# Side-chain changes in a nanobody modelled against an Hpt domain

The starting design was a nanobody (VHH) of 118 residues, modelled against helices and an adjoining loop of an Hpt domain-containing protein from Gammaproteobacteria. All structures and binding outcomes described here were computed rather than measured. Numbering is sequential along each chain and follows no antibody scheme.

Target sequence: MTSDQLLILPLLDKSVIQTMSNDVGADTCQQLSLLFIHELEQLLQKISLAIEQQQVSDVIDAVHILKNSAALYGAARLAWIASEIHEDTSYTTTELLQRSGDLVNIAQQTLFRYQAHFKDENKRKGFND

Starting design: QVQLQESGGGLVQAGGSLRLSCAGSGRTLSEYDMAWFRQAPGKEREFVSSIVPGVDVAVYRDSVKGRFTIARDNAANAVYLQMNSLKPEDTAVYYCAAFNEDTLKLYWGQGTQVTVSS

Structure prediction before any mutation:
Amino acid sequence: MTSDQLLILPLLDKSVIQTMSNDVGADTCQQLSLLFIHELEQLLQKISLAIEQQQVSDVIDAVHILKNSAALYGAARLAWIASEIHEDTSYTTTELLQRSGDLVNIAQQTLFRYQAHFKDENKRKGFND
Amino acid sequence: QVQLQESGGGLVQAGGSLRLSCAGSGRTLSEYDMAWFRQAPGKEREFVSSIVPGVDVAVYRDSVKGRFTIARDNAANAVYLQMNSLKPEDTAVYYCAAFNEDTLKLYWGQGTQVTVSS
């Protein structure tokens, strides 16, 4: 893994969000993004527990779901590390669990960024009708 | 455009501590993803730690977890790297980096030398 790729991909790719908003409308885009936030919260809990219990198959399954959702919603940094974990067959079990810990931290950063973007009280005043 | 200047490097005995500082100018660092990288002689530059706006959770290279702490000080427009329990393997030039998620541009400081003697 090259460390530089963690910094050249955004936590929230605004161009993906803008494209989604243009395609489905701003209100629908916000509703879908709030659903992504909820799914991310649940997957983060599942992955964290699976790492603690050393349940590698559970980690891989949850990471697979997260990879697809993150890519769809523009969470590019998270999608990248999820794809690396899910698709790279060279990891030992120990390496995979350690890398999944990095994914958990990036997921927490992503979750905060999306919550700030879509759940900010000032922005909600503009979108709540 | 943001400009970054590192400081706080130097010579330290193994087991010692240093605090690196990265001062920003031209733009506030509060809106950038901030990171520390390092490059030892003859080696590729490697990630050390990063922090993002508004989040206390940082990412660390495994070999520095528990020894290094990254922190942001928005009032000083700076980012710090507290390095404890230093090892000779930590000897490198340390670079501060700032990433703008909106423009996808990455900015680098000039680096500060850290030398850990055995």

The binder's CDR3 lay along the target's Leu7 to Lys14, while CDR2 rested on the helix bearing Asn105, Gln108, Gln109 and Phe112. Asp33 of CDR1 formed salt bridges with the target's Arg77 and Arg113, and framework Arg45 paired with the target's Asp4. Each step altered the best design so far, called the incumbent, and was compared with it.

## Step 1: E101D/L104R

Both changes fell in CDR3. Glu101 had packed against the target's Pro10 and Leu11, hydrogen-bonded to the backbone of Leu11 and Leu12, and paired with Arg77 and Arg113. Leu104 had rested on Pro10.

The variant's affinity was estimated to be higher than the starting design's, and it became the incumbent. The shorter Asp101 kept the glutamate's contacts, while Arg104 traded packing on Pro10 for a salt bridge with the target's Asp13. That charge pair was a plausible source of the gain, although the changes were not tested separately.

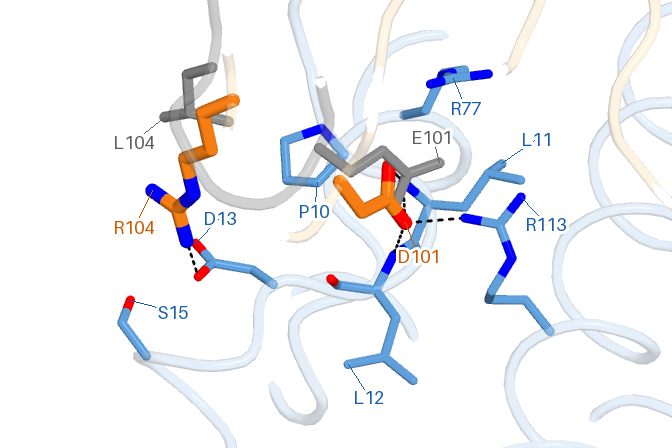
E101D/L104R near the target's Pro10 to Asp13, Arg77 and Arg113, with old side chains in gray, new ones in orange and target residues in blue. These views use one predicted model apiece and draw its polar contacts as dashes; some don't hold up in repeat predictions, and the text doesn't count them.

## Step 2: V52I

Val52, in CDR2, had packed against the target's Leu11 and Gln109. Applied to this binder, V52I was predicted to be strongly detrimental to binding, and it was dropped. Isoleucine touched the same residues, so the contacts did not explain the loss.

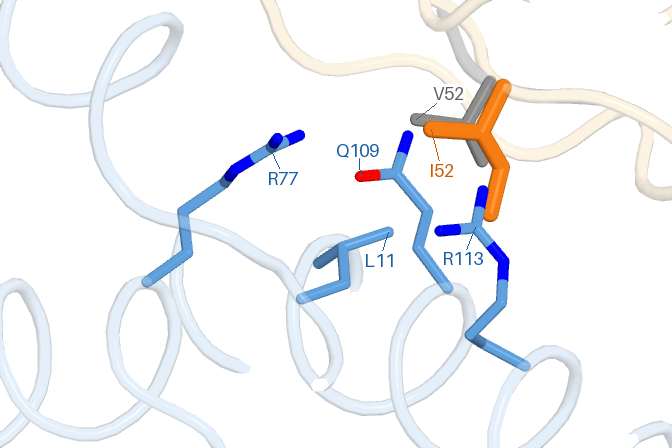
V52I with the target's Leu11, Arg77, Gln109 and Arg113.

## Step 3: V59I/F99W

Val59 of CDR2 had touched the target's Asp102 and Ile106, and Phe99 of CDR3 had covered its Leu7, Ile8, Leu9 and Pro10. Relative to the incumbent, V59I/F99W was likely to weaken binding and was not kept.

Ile59 lay against Gln108 and Gln109, and Trp99 retained only Leu7. Elsewhere the binder gained packing on Asp4 and Phe112 but lost some on Leu6, Leu7 and Leu11. The larger side chains may have disturbed the fit along this nonpolar stretch, though neither could be singled out.

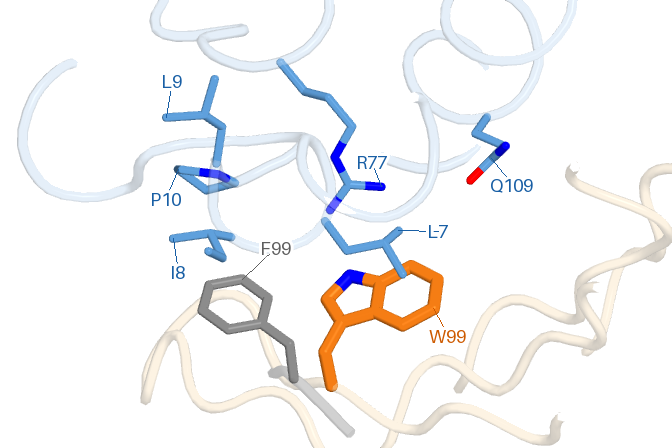
F99W beside the target's Leu7, Ile8, Leu9 and Pro10.

## Step 4: A35V/V55F

Ala35 of CDR1 had packed on the target's Leu7, and Val55 of CDR2 on its Gln109 and Phe112. In the calculations, A35V/V55F appeared to compromise binding severely, and it was set aside. The variant could not be placed reliably on the target. Both changes added bulk at existing contacts, which made crowding a possible cause.

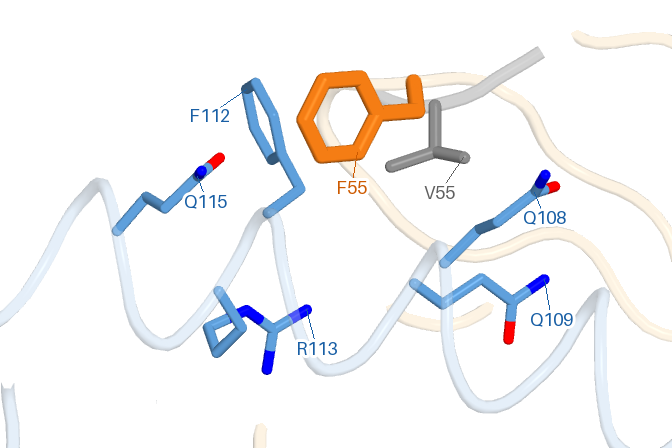
V55F laid onto the earlier design's pose, near the target's Gln108, Gln109, Phe112 and Arg113.

## Step 5: A97E/F99N

In CDR3, Ala97 had only grazed the target's Leu7, whereas Phe99 had packed along Leu7 to Pro10. The A97E/F99N variant's affinity was estimated to be far below the incumbent's, so it was discarded. No dependable model of the complex emerged. A carboxylate and an amide are costly to bury without hydrogen-bond partners, and these nonpolar target side chains probably offered little compensation.

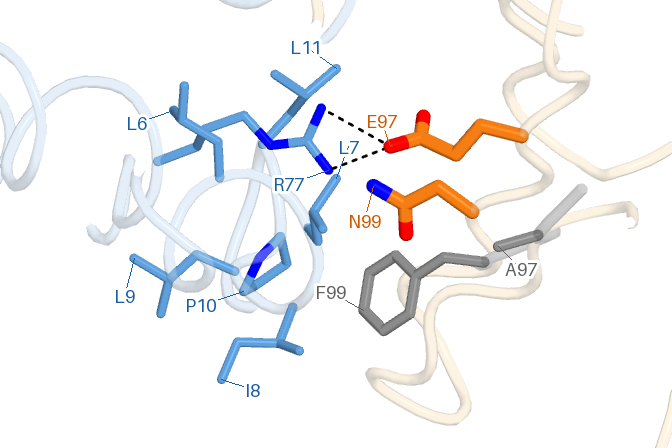
A97E/F99N beside the target's Leu6 to Leu11 and Arg77.

## Step 6: V55F

The binder's Val55, which lay against the target's Gln109 and Phe112, was now changed alone. V55F was predicted to be detrimental to binding, and the incumbent stood.

Phe55 kept those partners and reached Gln108, while the binder's Val59 gained contact with Asn105. Wider contact therefore did not bring a better prediction, for no evident reason. The milder loss here suggested that A35V had contributed to the outcome of step 4.

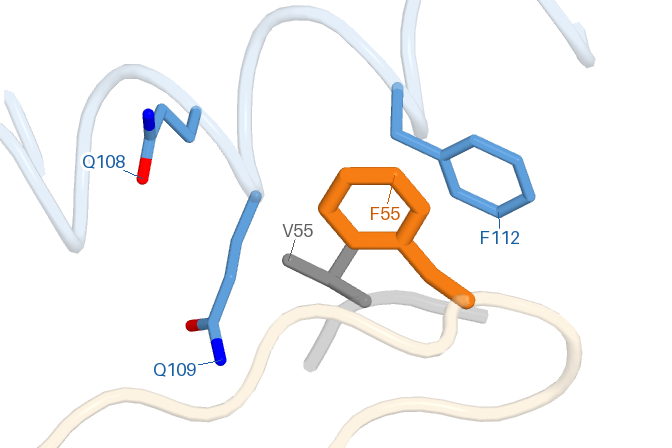
V55F with the target's Gln108, Gln109 and Phe112.

## Step 7: V52L

Leucine replaced the binder's Val52, which had packed on the target's Leu11 and Gln109. Compared with the incumbent, V52L was likely to be much worse for binding and was rejected. Its position on the target was left uncertain. Taken with step 2, this suggested that the site, in this incumbent, had little room for anything larger than valine.

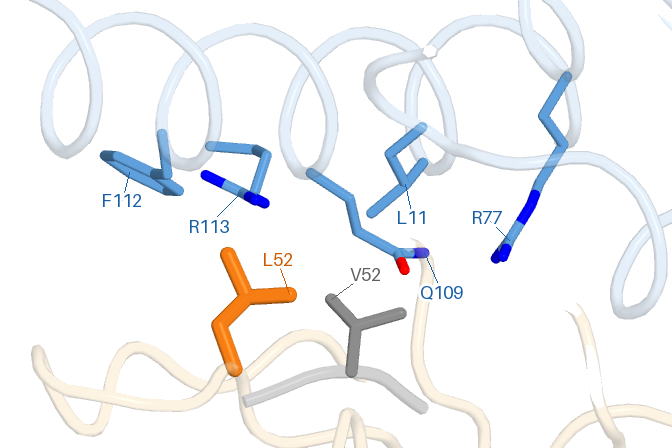
V52L among the target's Leu11, Gln109, Phe112 and Arg113.

## Step 8: P53A/R104L

Pro53 of CDR2 had made glancing contact with the target's Phe112 and Arg113, and Arg104 had paired with its Asp13. Computationally, P53A/R104L appeared to impair binding greatly, and it was not carried forward. The modelling gave no trustworthy complex. Leucine could not sustain the salt bridge, but the simultaneous loss of proline left the cause open at this step.

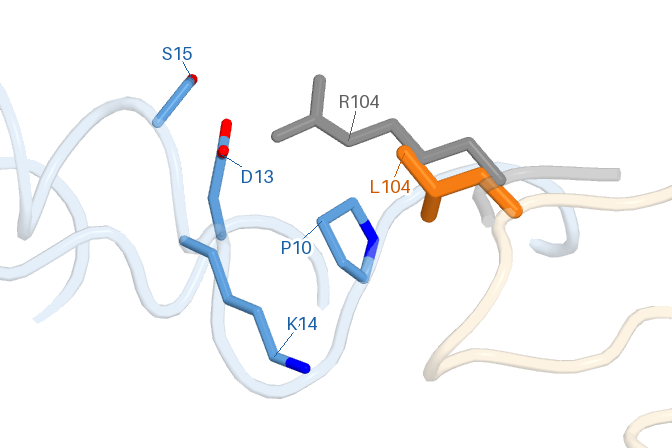
R104L near the target's Pro10, Asp13, Lys14 and Ser15.

## Step 9: D101G

The binder's Asp101 had packed on the target's Pro10 and Leu11, bonded to the backbone of Leu11 and Leu12, and paired with Arg77 and Arg113. The D101G variant's affinity was estimated to be much lower than the incumbent's, and aspartate was retained.

No reliable pose was found. Glycine removed a carboxylate suited both to backbone amides and to arginines, and probably loosened CDR3 as well. As a lone change, it pointed to position 101 as an anchor.

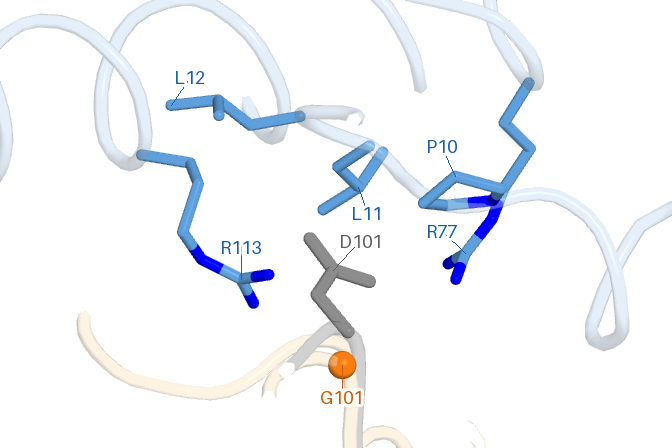
D101G laid onto the earlier design's pose, with the target's Pro10, Leu11, Leu12, Arg77 and Arg113.

## Step 10: P53A

The binder's Pro53, which had brushed the target's Phe112 and Arg113, was changed on its own. P53A was predicted to be highly beneficial for binding, and the variant became the incumbent.

Ala53 only skimmed Arg113, but the whole binder shifted. Its Phe47 moved from the target's Leu6 to Asn105, Ser50 hydrogen-bonded to Gln109, and Val57 packed on Phe112. Asp33 lost its salt bridge with Arg77, and Ala35 left Leu7. Removing proline's backbone constraint may have let CDR2 settle better against the helix. The result also implicated R104L in the loss at step 8.

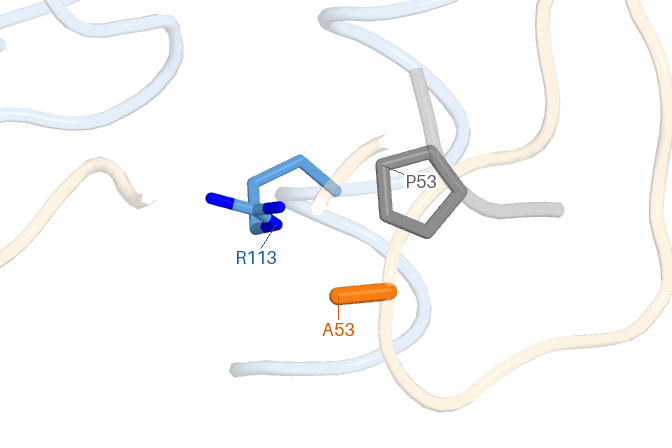
P53A beside the target's Arg113.

## Step 11: R104L/K105S

In the shifted pose, the binder's Arg104 had both packed on the target's Pro10 and paired with Asp13, while the neighbouring Lys105 had made no lasting contact. Against the new incumbent, R104L/K105S was likely to be very harmful to binding and was dropped.

The variant had no well-defined placement. Together with step 8, this suggested that the Asp13 salt bridge mattered in designs carrying Asp101, although K105S, which removed further positive charge, may have contributed.

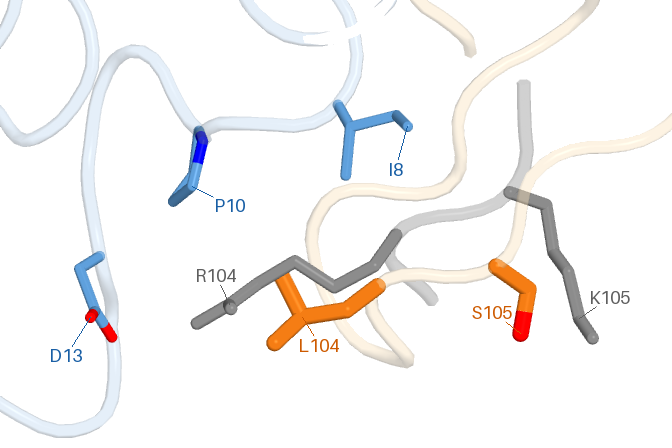
R104L/K105S near the target's Ile8, Pro10 and Asp13.

## Step 12: V55Y/D101I

The binder's Val55 now rested on the target's Ala116, while Asp101 still held the Pro10 to Leu12 loop and paired with Arg113. In the models, V55Y/D101I appeared to undermine binding badly, and it was not adopted.

The complex could not be predicted with confidence. Isoleucine could supply neither the aspartate's charge nor its hydrogen bonds, and tyrosine brought an aromatic ring where phenylalanine had fared poorly. Either change could have been responsible.

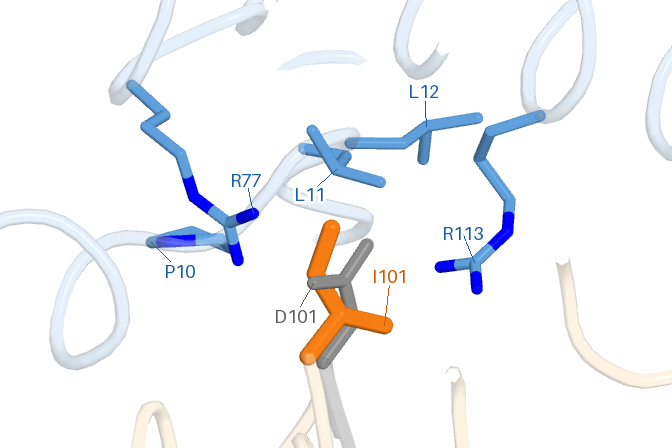
D101I laid onto the earlier design's pose, with the target's Pro10, Leu11, Leu12, Arg77 and Arg113.

## Step 13: F99T

The binder's Phe99 had packed against the target's Leu7, Ile8 and Pro10. The F99T variant's affinity was estimated to be lower than the incumbent's, which remained in place.

Thr99 made only faint contact with Leu7, Ile8 and Arg77, and the pose shifted. The binder's Arg45 paired with Asp4 and Val55 reached Phe112, but Phe47 left Asn105 and Val59 left Gln108 and Phe112. In this background, the smaller side chain may have cost packing both locally and along the helix.

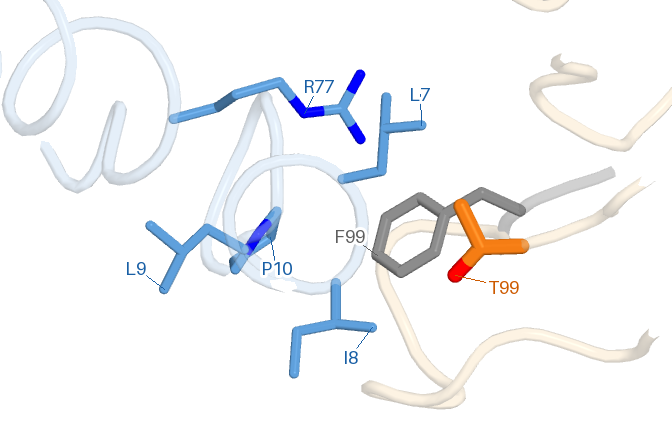
F99T beside the target's Leu7 to Pro10 and Arg77.

## Step 14: V59D/L106Y

The binder's Val59 had lain against the target's Asn105, Gln108, Gln109 and Phe112, and Leu106 of CDR3 against Leu7 and Ile8. Applied to the incumbent, V59D/L106Y was predicted to be severely detrimental, and it was discarded.

No convincing pose resulted. Aspartate may have been buried without a countercharge, and tyrosine may have been too bulky for the aliphatic patch, but their effects could not be separated.

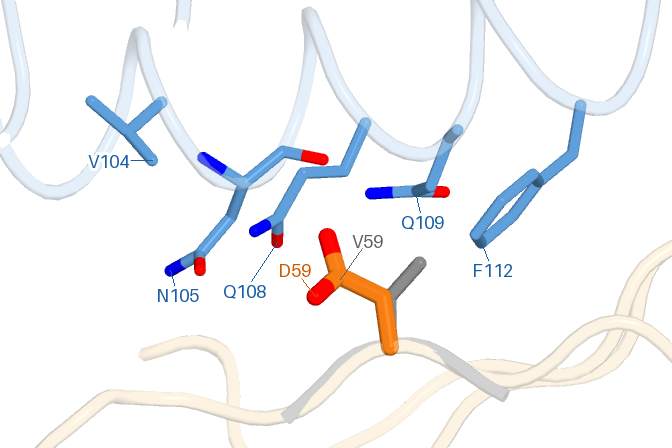
V59D laid onto the earlier design's pose, facing the target's Asn105, Gln108, Gln109 and Phe112.

## Step 15: V52I/F99T

The binder's Val52 had packed on the target's Gln109, Phe112 and Arg113, and Phe99 on Leu7, Ile8 and Pro10. Relative to the incumbent, V52I/F99T was likely to benefit binding, and both changes were kept.

Ile52 packed only on Gln109, and Thr99 lightly touched Leu7 and Arg77, so the contacts did not account for the gain. Each change had been unfavourable alone, although V52I had been tried only before P53A moved the binder. The shifted pose or the smaller residue at 99 may have made room for isoleucine.

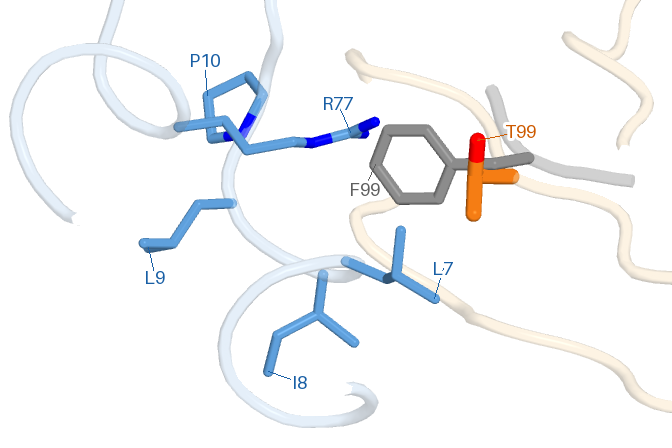
F99T, as part of V52I/F99T, near the target's Leu7 to Pro10 and Arg77.

## The final design

The best design overall carried V52I/P53A/F99T/E101D/R104 in place of the starting residues, the arginine having come from L104R. It was predicted to bind far better than the starting design, with a confidently modelled interface.

Final design: QVQLQESGGGLVQAGGSLRLSCAGSGRTLSEYDMAWFRQAPGKEREFVSSIIAGVDVAVYRDSVKGRFTIARDNAANAVYLQMNSLKPEDTAVYYCAATNDDTRKLYWGQGTQVTVSS

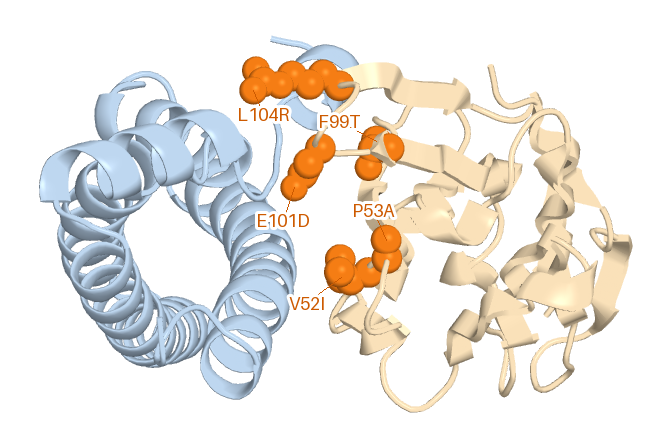
The whole final complex, with the target in pale blue, the binder in pale orange and side chains that differ from the start as orange spheres.

## What the target wants from a binder

Along the target's loop, the predictions favoured complementary charges. The binder's Asp101 engaged the Leu11 and Leu12 backbone and Arg113, Arg104 paired with Asp13, and Asp102 paired with Lys14. Further salt bridges joined the binder's Asp33 to Arg113 and its Arg45 to Asp4.

The target's helix from Asn105 to Ala116 appeared to suit mainly nonpolar side chains, supplied by Phe47, Ile52, Val55, Val57 and Val59, with Ser50 hydrogen-bonding to Gln109. Alanine was strongly preferred to proline at binder position 53. The patch around the target's Leu7 was covered by the binder's hydrophobic Phe37, Leu106 and Trp108.

The predictions argued against removing the carboxylate at binder position 101, restoring leucine at 104, placing leucine at 52 or putting an aromatic ring at 55. Acidic residues at 59 and 97 were also suspect, though tested only alongside other changes. Ile52 and Thr99 were favoured only together and with Ala53, so the preference at either position depended on the rest of the binder.